The target is a DUF3231 family protein from Ectobacillus: MLPIETDYIDSKKYLSGSNPFSNPRPLNAIEISHLYMNIQTNYIGAKLATSFAQTSQTLRVQEYMLQGKELSNKHVKIFSSALVDNDTIVPGSPDVCITYSTTSIFSDKLMMFHMSFLGAAGIGNYETAAAASQRNDLVLSYERLSLEIAKYAKDDAYLMLQNNWLEQPPGTKDKDKLAKEKE

The starting design is a 73-residue minibinder: GDDDSEEIRELIEEAVEIMQELFPLLVRMLIEIYKNTDDEADKKIVRDLIPLLFILFPQAFNGLLTIFERLSS

The two are predicted to dock like this:
């Protein structure tokens, strides 16, 4: 690509991030910052989902938390690859201590709500990042990934509310709070 | 390209549809948790989370609107 003056640049070419014969243009600073932030927030989401899976009392909740962990890790890989392809340093996992003692007081329904709430926050973060991005391949990626989060957040919440809370497994650590809940 | 713009538009339409369903589901989940717990800590958590829903959803919709307007220009 030739050295670029602003009078010279076709705005559609800048937004598309590509030409017929090469890779997309390098990421700008705003695009890098949003990728960094979304990597960090997904690492935190994966750690929280792992802790909820370790402390939840029902198989359904454990499965939902493991799905959330896998989704967060997938998104970290996708965002990290965009930084690697741009020869930019990828942030590592934050040193955040989320242990079973942090989450053991949460009921399974509050755990489900927190993951769905983090999904809604993730949608907001991805849509903000997409709006701030000037490469259409990044916008497309954010919209695809935002939809994955939206489906994750909706499906289990909808089923739980319509079908009442599932039975709690036998256990000893939350027996005072393990009452079958109905809508 | 124009193909990417059309896919982005379709994804936005589907995301808006899901988000319109998601907000009342989250409110309903909080209400059900509040109604069905005797634990005052749970009730406090629910009361603390309600205002955050009203912050998160307008932020997400503002982002979507910005992208849609860019595609329409």
């Amino acid at each position: 690509m030739l050295p670029i003056e602003t009078d010279y640049i076709d705005s559609k070419k800048y937004l598309s991030g590509s030409n017929p014969f090469s890779n997309p243009r390098p990421l700008n600073a705003i695009e890098i910052s949003h990728l960094y932030m979304n990597i960090q927030t997904n690492y935190i989401g994966a750690k929280l989902a792992t802790s909820f899976a370790q402390t939840s009392q029902t198989l359904r909740v454990q499965e939902y938390m493991l799905q959330g962990k896998e989704l967060s890790n997938k998104h970290v890989k996708i965002f990290s690859s965009a930084l690697v392809d741009n020869d930019t340093i990828v942030p590592g996992s934050p040193d955040v201590c989320i242990t079973y003692s942090t989450t053991s007081i949460f009921s399974d329904k509050l755990m489900m709500f927190h993951m769905s709430f983090l999904g809604a926050a993730g949608i907001g973060n991805y849509e903000t990042a997409a709006a701030a991005s000037q490469r259409n391949d990044l916008v497309l990626s954010y919209e695809r990934l935002s939809l994955e989060i939206a489906k994750y957040a909706k499906d289990d919440a909808y089923l739980m509310l319509q079908n009442n809370w599932l039975e709690q497994p036998p256990g000893t650590k939350d027996k005072d709070k393990l009452a079958k809940e109905k809508e | 390209g124009d193909d990417d713009s059309e896919e982005i538009r379709e994804l936005i339409e589907e995301a808006v549809e899901i988000m319109q369903e998601l907000f009342p589901l989250l409110v309903r989940m909080l209400i059900e948790i509040y109604k069905n717990t005797d634990d005052e800590a749970d009730k406090k958590i629910v009361r603390d989370l309600i205002p955050l829903l009203f912050i998160l959803f307008p932020q997400a919709f503002n982002g979507l609107l910005t992208i849609f307007e860019r595609l329409s220009s």

The binder lays two helices across a largely helical face of the target. This site offers nonpolar side chains, including Leu110, Phe113, Phe117 and Leu147, alongside charged ones such as Arg144, Lys151 and Lys154. No binder here has been made or tested; all structures and binding effects are predictions. In each step, the changed residues belong to the binder and the residues they touch to the target.

## Step 1: E32R, L53W, L64K

Glu32 grazes Leu161, Leu53 rests on Phe117, and Leu64 lies against Glu127. The variant is predicted to bind far less strongly than the starting design and is dropped. It has no reliable pose, so contacts cannot show which change is responsible.

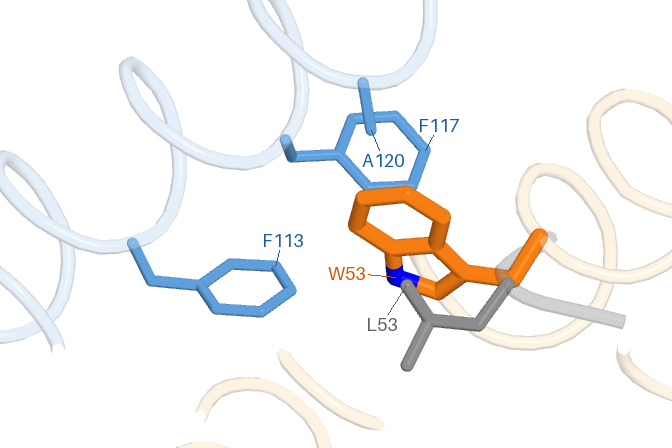
L53W laid onto the earlier pose, with the old side chain gray, the new one orange, and target Phe113, Phe117 and Ala120 blue. These views use one predicted model apiece and draw its polar contacts as dashes; some don't hold up in repeat predictions, and the text doesn't count them.

## Step 2: E7S

Glu7 touches Leu140 and forms a salt bridge with Arg144. With E7S in place, the target is predicted to be engaged about as well as before, and Glu7 stays. Serine loses the bridge and only brushes Leu140, suggesting that this ion pair adds little.

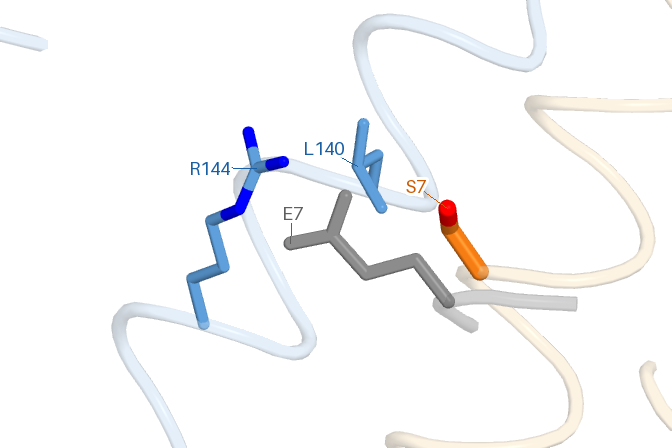
E7S beside target Leu140 and Arg144.

## Step 3: L26E

Leu26 sits against Phe113 and Ser116. The L26E variant is modelled as a far worse binder and is discarded. No dependable pose emerges; the likely cost is burying a carboxylate against a mostly nonpolar surface.

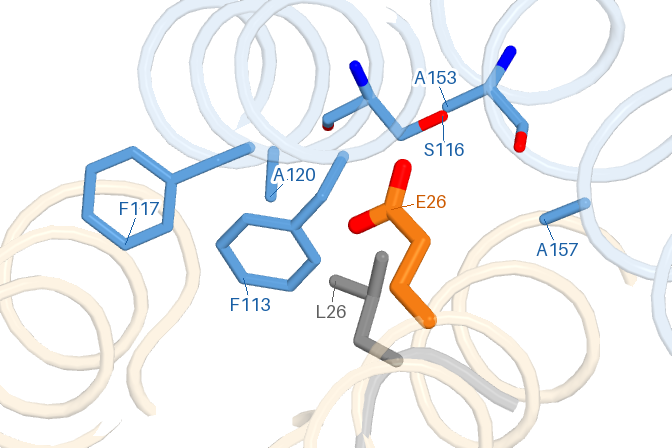
L26E laid onto the earlier pose, near target Phe113, Ser116 and Phe117.

## Step 4: E14F, M29I, I67T

Glu14 touches Leu147 and pairs with Lys151, Met29 meets Phe113, Ala157 and Leu161, and Ile67 covers Ala130 and Ala131. With these changes, the binder is expected to bind less tightly, so none is kept. Its placement is uncertain, but losing the salt bridge or disturbing either nonpolar patch could contribute.

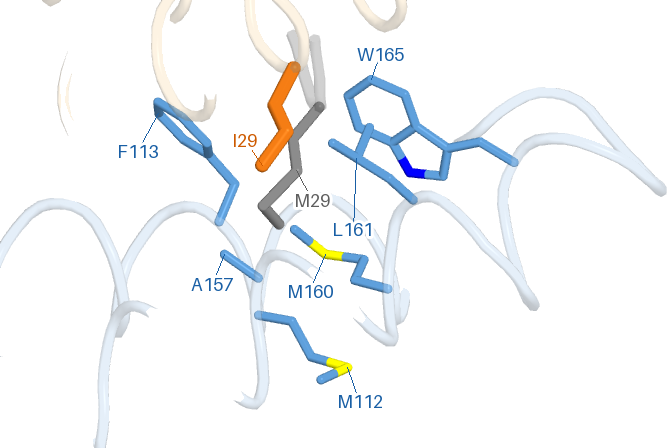
M29I among target Phe113, Ala157, Met160 and Leu161.

## Step 5: M29D

Met29, nestled among Phe113, Ala157 and Leu161, now changes alone. Predicted binding is far weaker, and methionine stays. The variant cannot be placed with confidence; a short, charged aspartate probably neither fills this greasy space nor tolerates burial there.

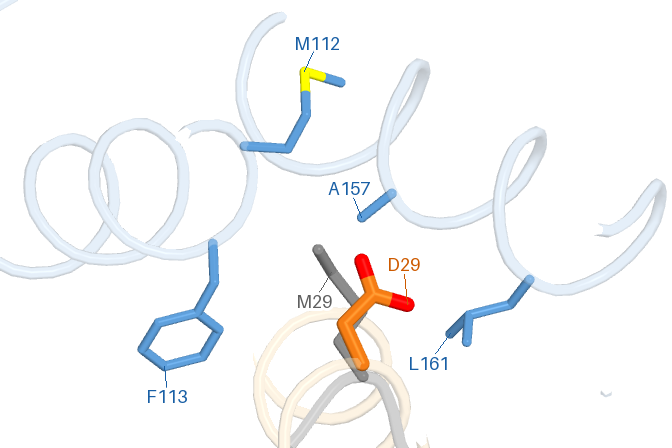
M29D laid onto the earlier pose, near target Phe113, Ala157 and Leu161.

## Step 6: I8F, L25V, L53D

Ile8 contacts Val139 and Leu140, Leu25 contacts Tyr158 and Leu161, and Leu53 contacts Phe117. With all three changes in place, computed engagement of the target is far worse, and they are dropped. There is no trustworthy pose. A charge against target Phe117 is a plausible cause, though not an isolated one.

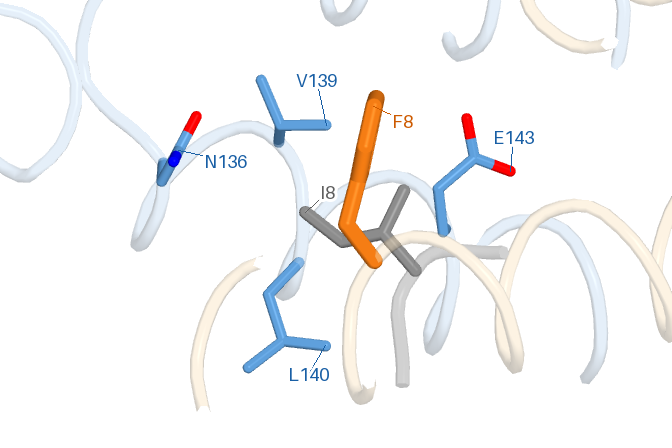
I8F laid onto the earlier pose, near target Val139 and Leu140.

## Step 7: I8F, L11E, M29F

Ile8 lies on Val139 and Leu140, Leu11 on Glu143 and Arg144, and Met29 on Phe113, Ala157 and Leu161. The variant is predicted to be a far worse binder and is set aside. Its pose is unresolved. Either new ring might crowd the interface, or Glu11 might repel target Glu143.

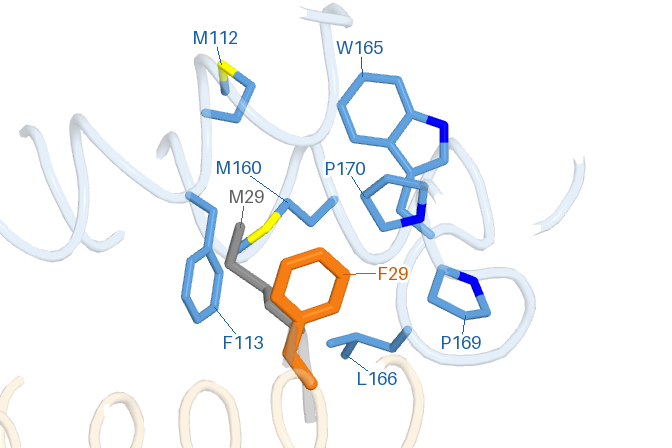
M29F with target Met112, Phe113, Met160 and Trp165.

## Step 8: A15L

Ala15 only just reaches Leu147. With A15L, the binder is expected to bind far more tightly, and this becomes the best design so far. Leucine fits against Ser146 and Leu147, probably filling space that alanine leaves empty. Elsewhere, binder Gln59 gains a hydrogen bond to target Thr128, while binder Asp42 loses contact with target Leu110.

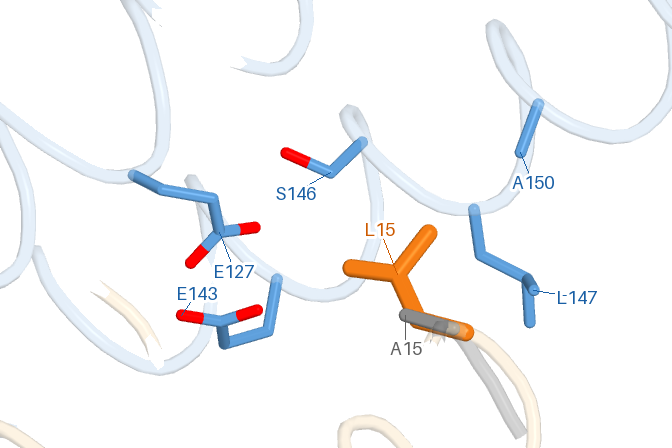
A15L beside target Glu143, Ser146 and Leu147.

## Step 9: L26M, K35N, F68Y

Leu26 touches Phe113 and Ser116, whereas Lys35 and Phe68 have no consistent target partner. The variant is predicted to bind more strongly than the best design so far, and all three changes are carried forward with A15L. Met26 keeps both contacts and adds Phe117, while Asn35 and Tyr68 remain unengaged. Binder Met29 also gains target Met112 and Ser116, and binder Glu21 settles against target Tyr158. Methionine's flexibility may improve the fit, but its effect is not separated from the other two changes.

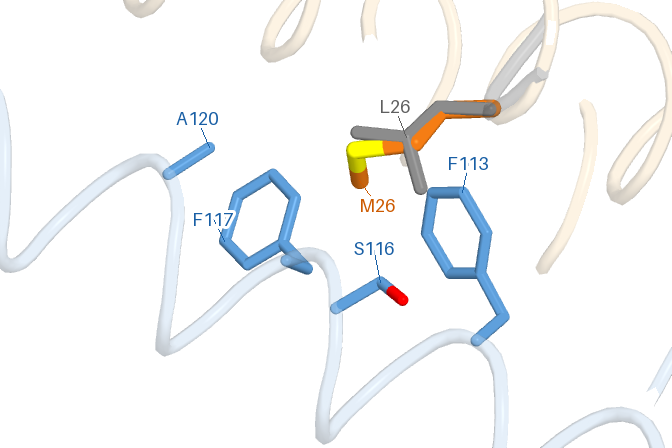
L26M beside target Phe113, Ser116 and Phe117.

## Step 10: E7M, M26W, L56V

Glu7 touches Leu140 and pairs with Arg144, Met26 spans Phe113, Ser116 and Phe117, and Leu56 meets Phe117 and Ala121. With these changes in place, modelled engagement is far worse, and none is retained. Met7 keeps only Leu140, while Trp26 and Val56 both trade Phe117 for Ala120. Poorer packing around target Phe117 may explain the loss.

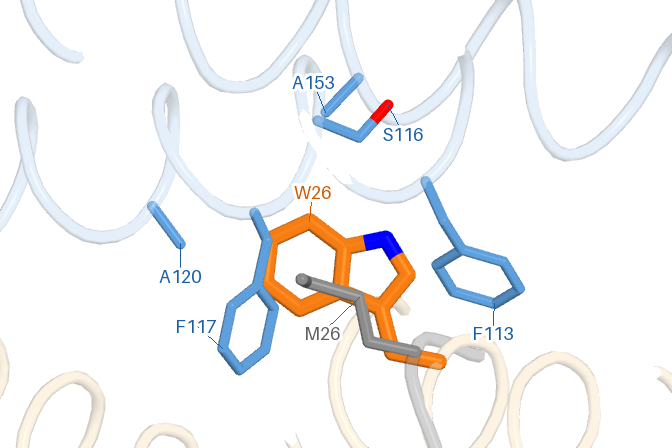
M26W among target Phe113, Ser116, Phe117 and Ala120.

## Step 11: D4E

Asp4 rests on Leu140. The D4E variant is predicted to be about as good a binder as the best design so far and is not adopted. Glutamate merely skims Ser16, Asn136, Asp137 and Leu140, as might be expected at a loosely held edge.

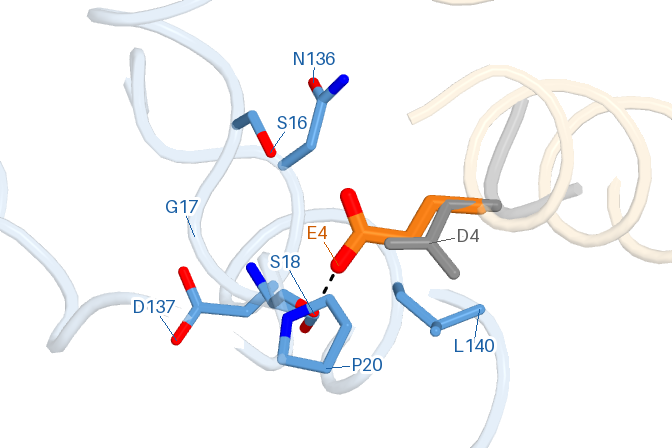
D4E near target Ser16, Asn136, Asp137 and Leu140.

## Step 12: I33M

Ile33 sits against Lys109, Leu110 and Met160. With I33M, the binder is expected to bind far less tightly, so isoleucine stays. Methionine exchanges Met160 for Phe113. Meanwhile, binder Met26 loses target Phe113, and binder Glu21 and Leu25 lose their packing against target Tyr158. The compact, branched isoleucine seems to support the fit further along the helix.

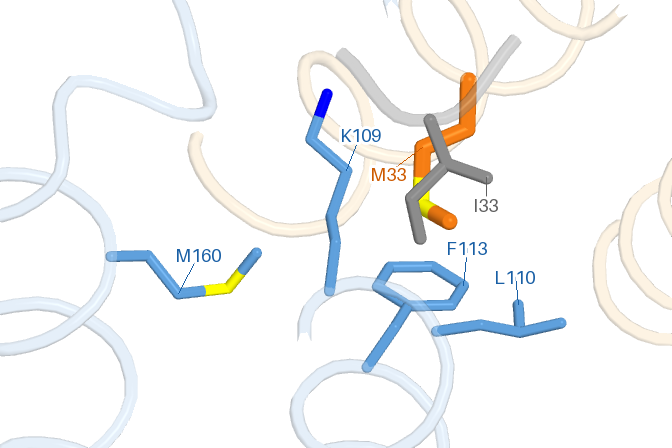
I33M among target Lys109, Leu110, Phe113 and Met160.

## Step 13: Q59K

In the best design so far, Gln59 has no persistent target contact. The Q59K variant is computed to bind about as strongly and is not kept. Lysine touches Gly124 and hydrogen-bonds to Asn125, gains perhaps offset by the cost of shedding water.

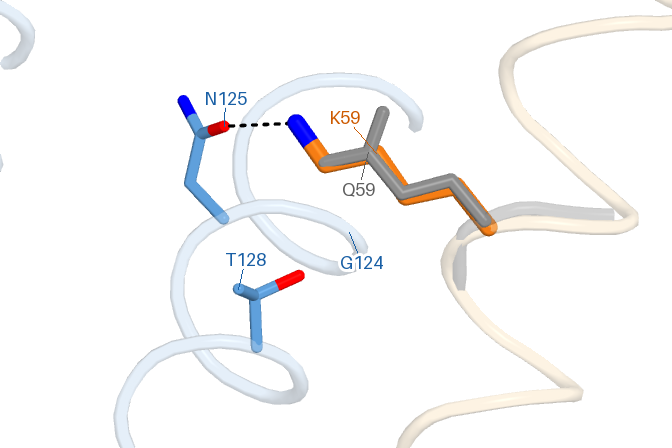
Q59K near target Gly124, Asn125 and Thr128.

## Step 14: L53F

Leu53 now touches both Phe113 and Phe117. With L53F in place, the target is predicted to be engaged less well, and leucine stays. The ring contacts only Phe117, and binder Glu21 loses its hydrogen bond and packing with target Tyr158. The rigid, larger side chain may shift how the binder sits.

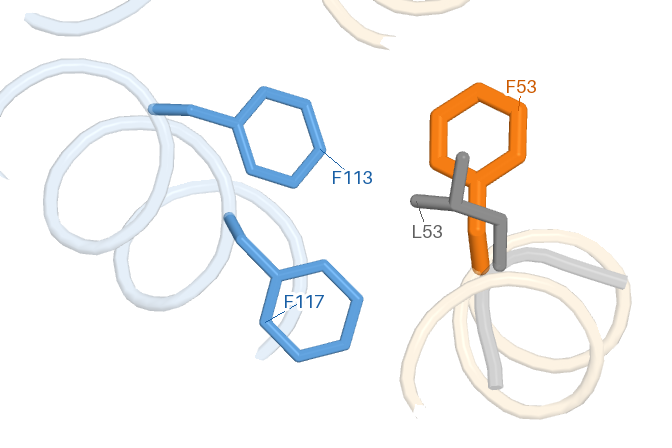
L53F beside target Phe113 and Phe117.

## Step 15: D4Q

Asp4, next to Leu140, becomes a neutral amide. The variant is modelled as a roughly equal binder, and Asp4 remains. Glutamine leans on Asn136 instead, suggesting that neither charge nor length matters much here.

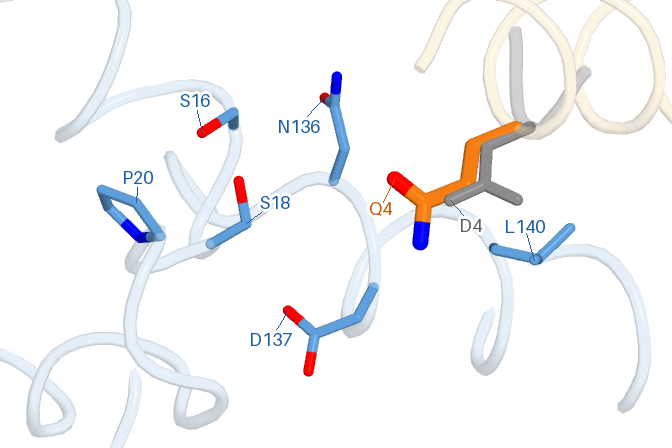
D4Q near target Asn136, Asp137 and Leu140.

## Step 16: L64M

Leu64 lies against Glu127. With L64M, the binder is expected to bind about as tightly, and the change is not taken up. Methionine makes the same contact, so the two side chains appear to do the same job.

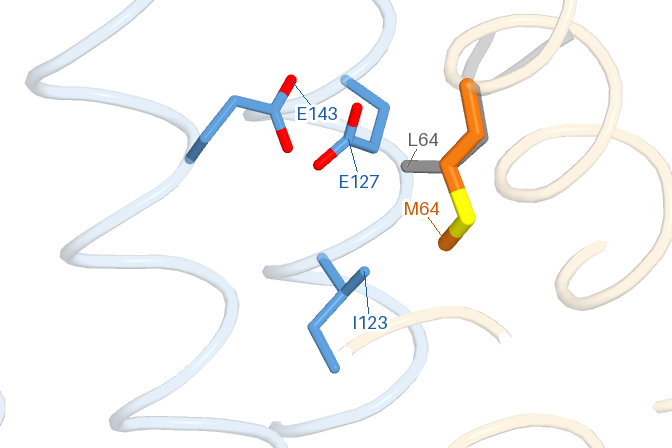
L64M near target Ile123, Glu127 and Glu143.

## Step 17: E21M, I33E, A60R

Glu21 forms a salt bridge with Lys154 and both touches and hydrogen-bonds to Tyr158. Ile33 meets Lys109, Leu110 and Met160, while Ala60 grazes Ile123, Gly124 and Glu127. Predicted binding is far weaker, and the variant is discarded. Without a reliable pose, lost polar bonds at 21, charge at 33 and bulk at 60 all remain possible causes.

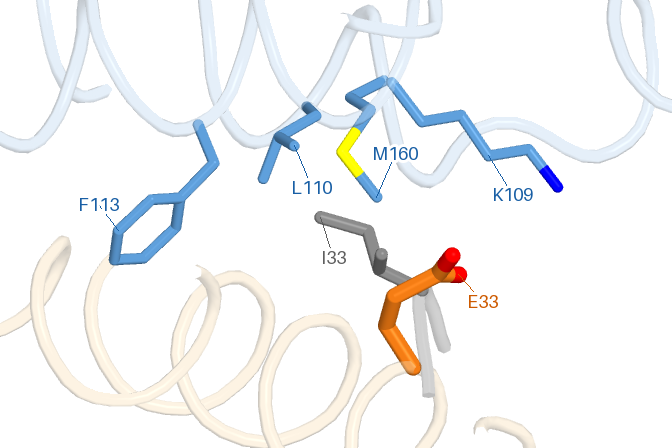
I33E laid onto the earlier pose, near target Lys109, Leu110 and Met160.

## Step 18: D4A, L25E, L53E

Asp4 touches Leu140, Leu25 touches Ala157 and Tyr158, and Leu53 touches Phe113 and Phe117. With these changes in place, computed engagement is far worse, and they are dropped. No clear pose results. Since position 4 tolerates other changes, the two carboxylates facing nonpolar surface are the likelier cause.

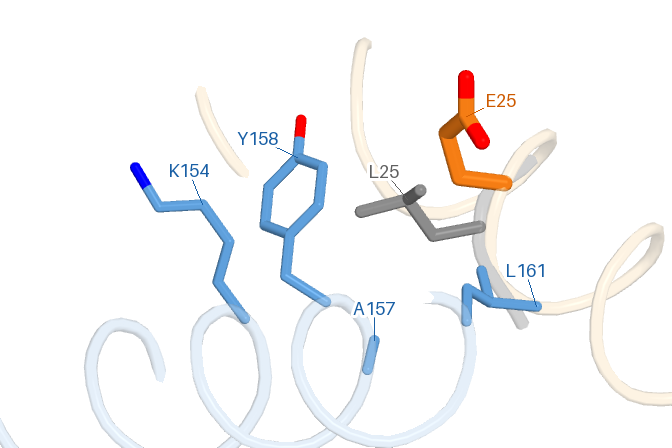
L25E laid onto the earlier pose, near target Ala157, Tyr158 and Leu161.

## The final design

The overall best design comes from step 9 and carries A15L, L26M, K35N and F68Y. It has a confidently modelled interface and is predicted to bind far better than the starting design.

Its sequence is: GDDDSEEIRELIEELVEIMQELFPLMVRMLIEIYNNTDDEADKKIVRDLIPLLFILFPQAFNGLLTIYERLSS

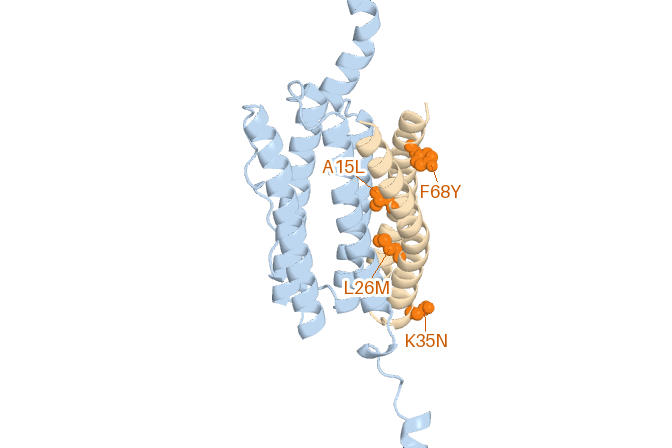
The final complex, with the target pale blue, the binder pale orange, and side chains that differ from the start as orange spheres.

## What the target wants

The predictions favor a closely fitted nonpolar face. Leucine at binder position 15, against target Ser146 and Leu147, gives the only gain traced to a single change. Around target Phe113 and Phe117, the favored binder residues are Met26, Met29, Leu53 and Leu56, with Leu25 and Ile33 covering the neighboring surface. Binder Glu14 and Glu21 pair with target Lys151 and Lys154, though neither is changed alone. Binder positions 4, 7, 59 and 64 accept the single changes tried with little effect.

The predictions argue against acidic residues at binder positions 26 and 29 and, less certainly, at 11, 25, 33 and 53, where they appear only alongside other changes. Nonpolar character alone is not enough, because shape matters too: isoleucine is strongly favored over methionine at 33, and leucine is favored over phenylalanine at 53.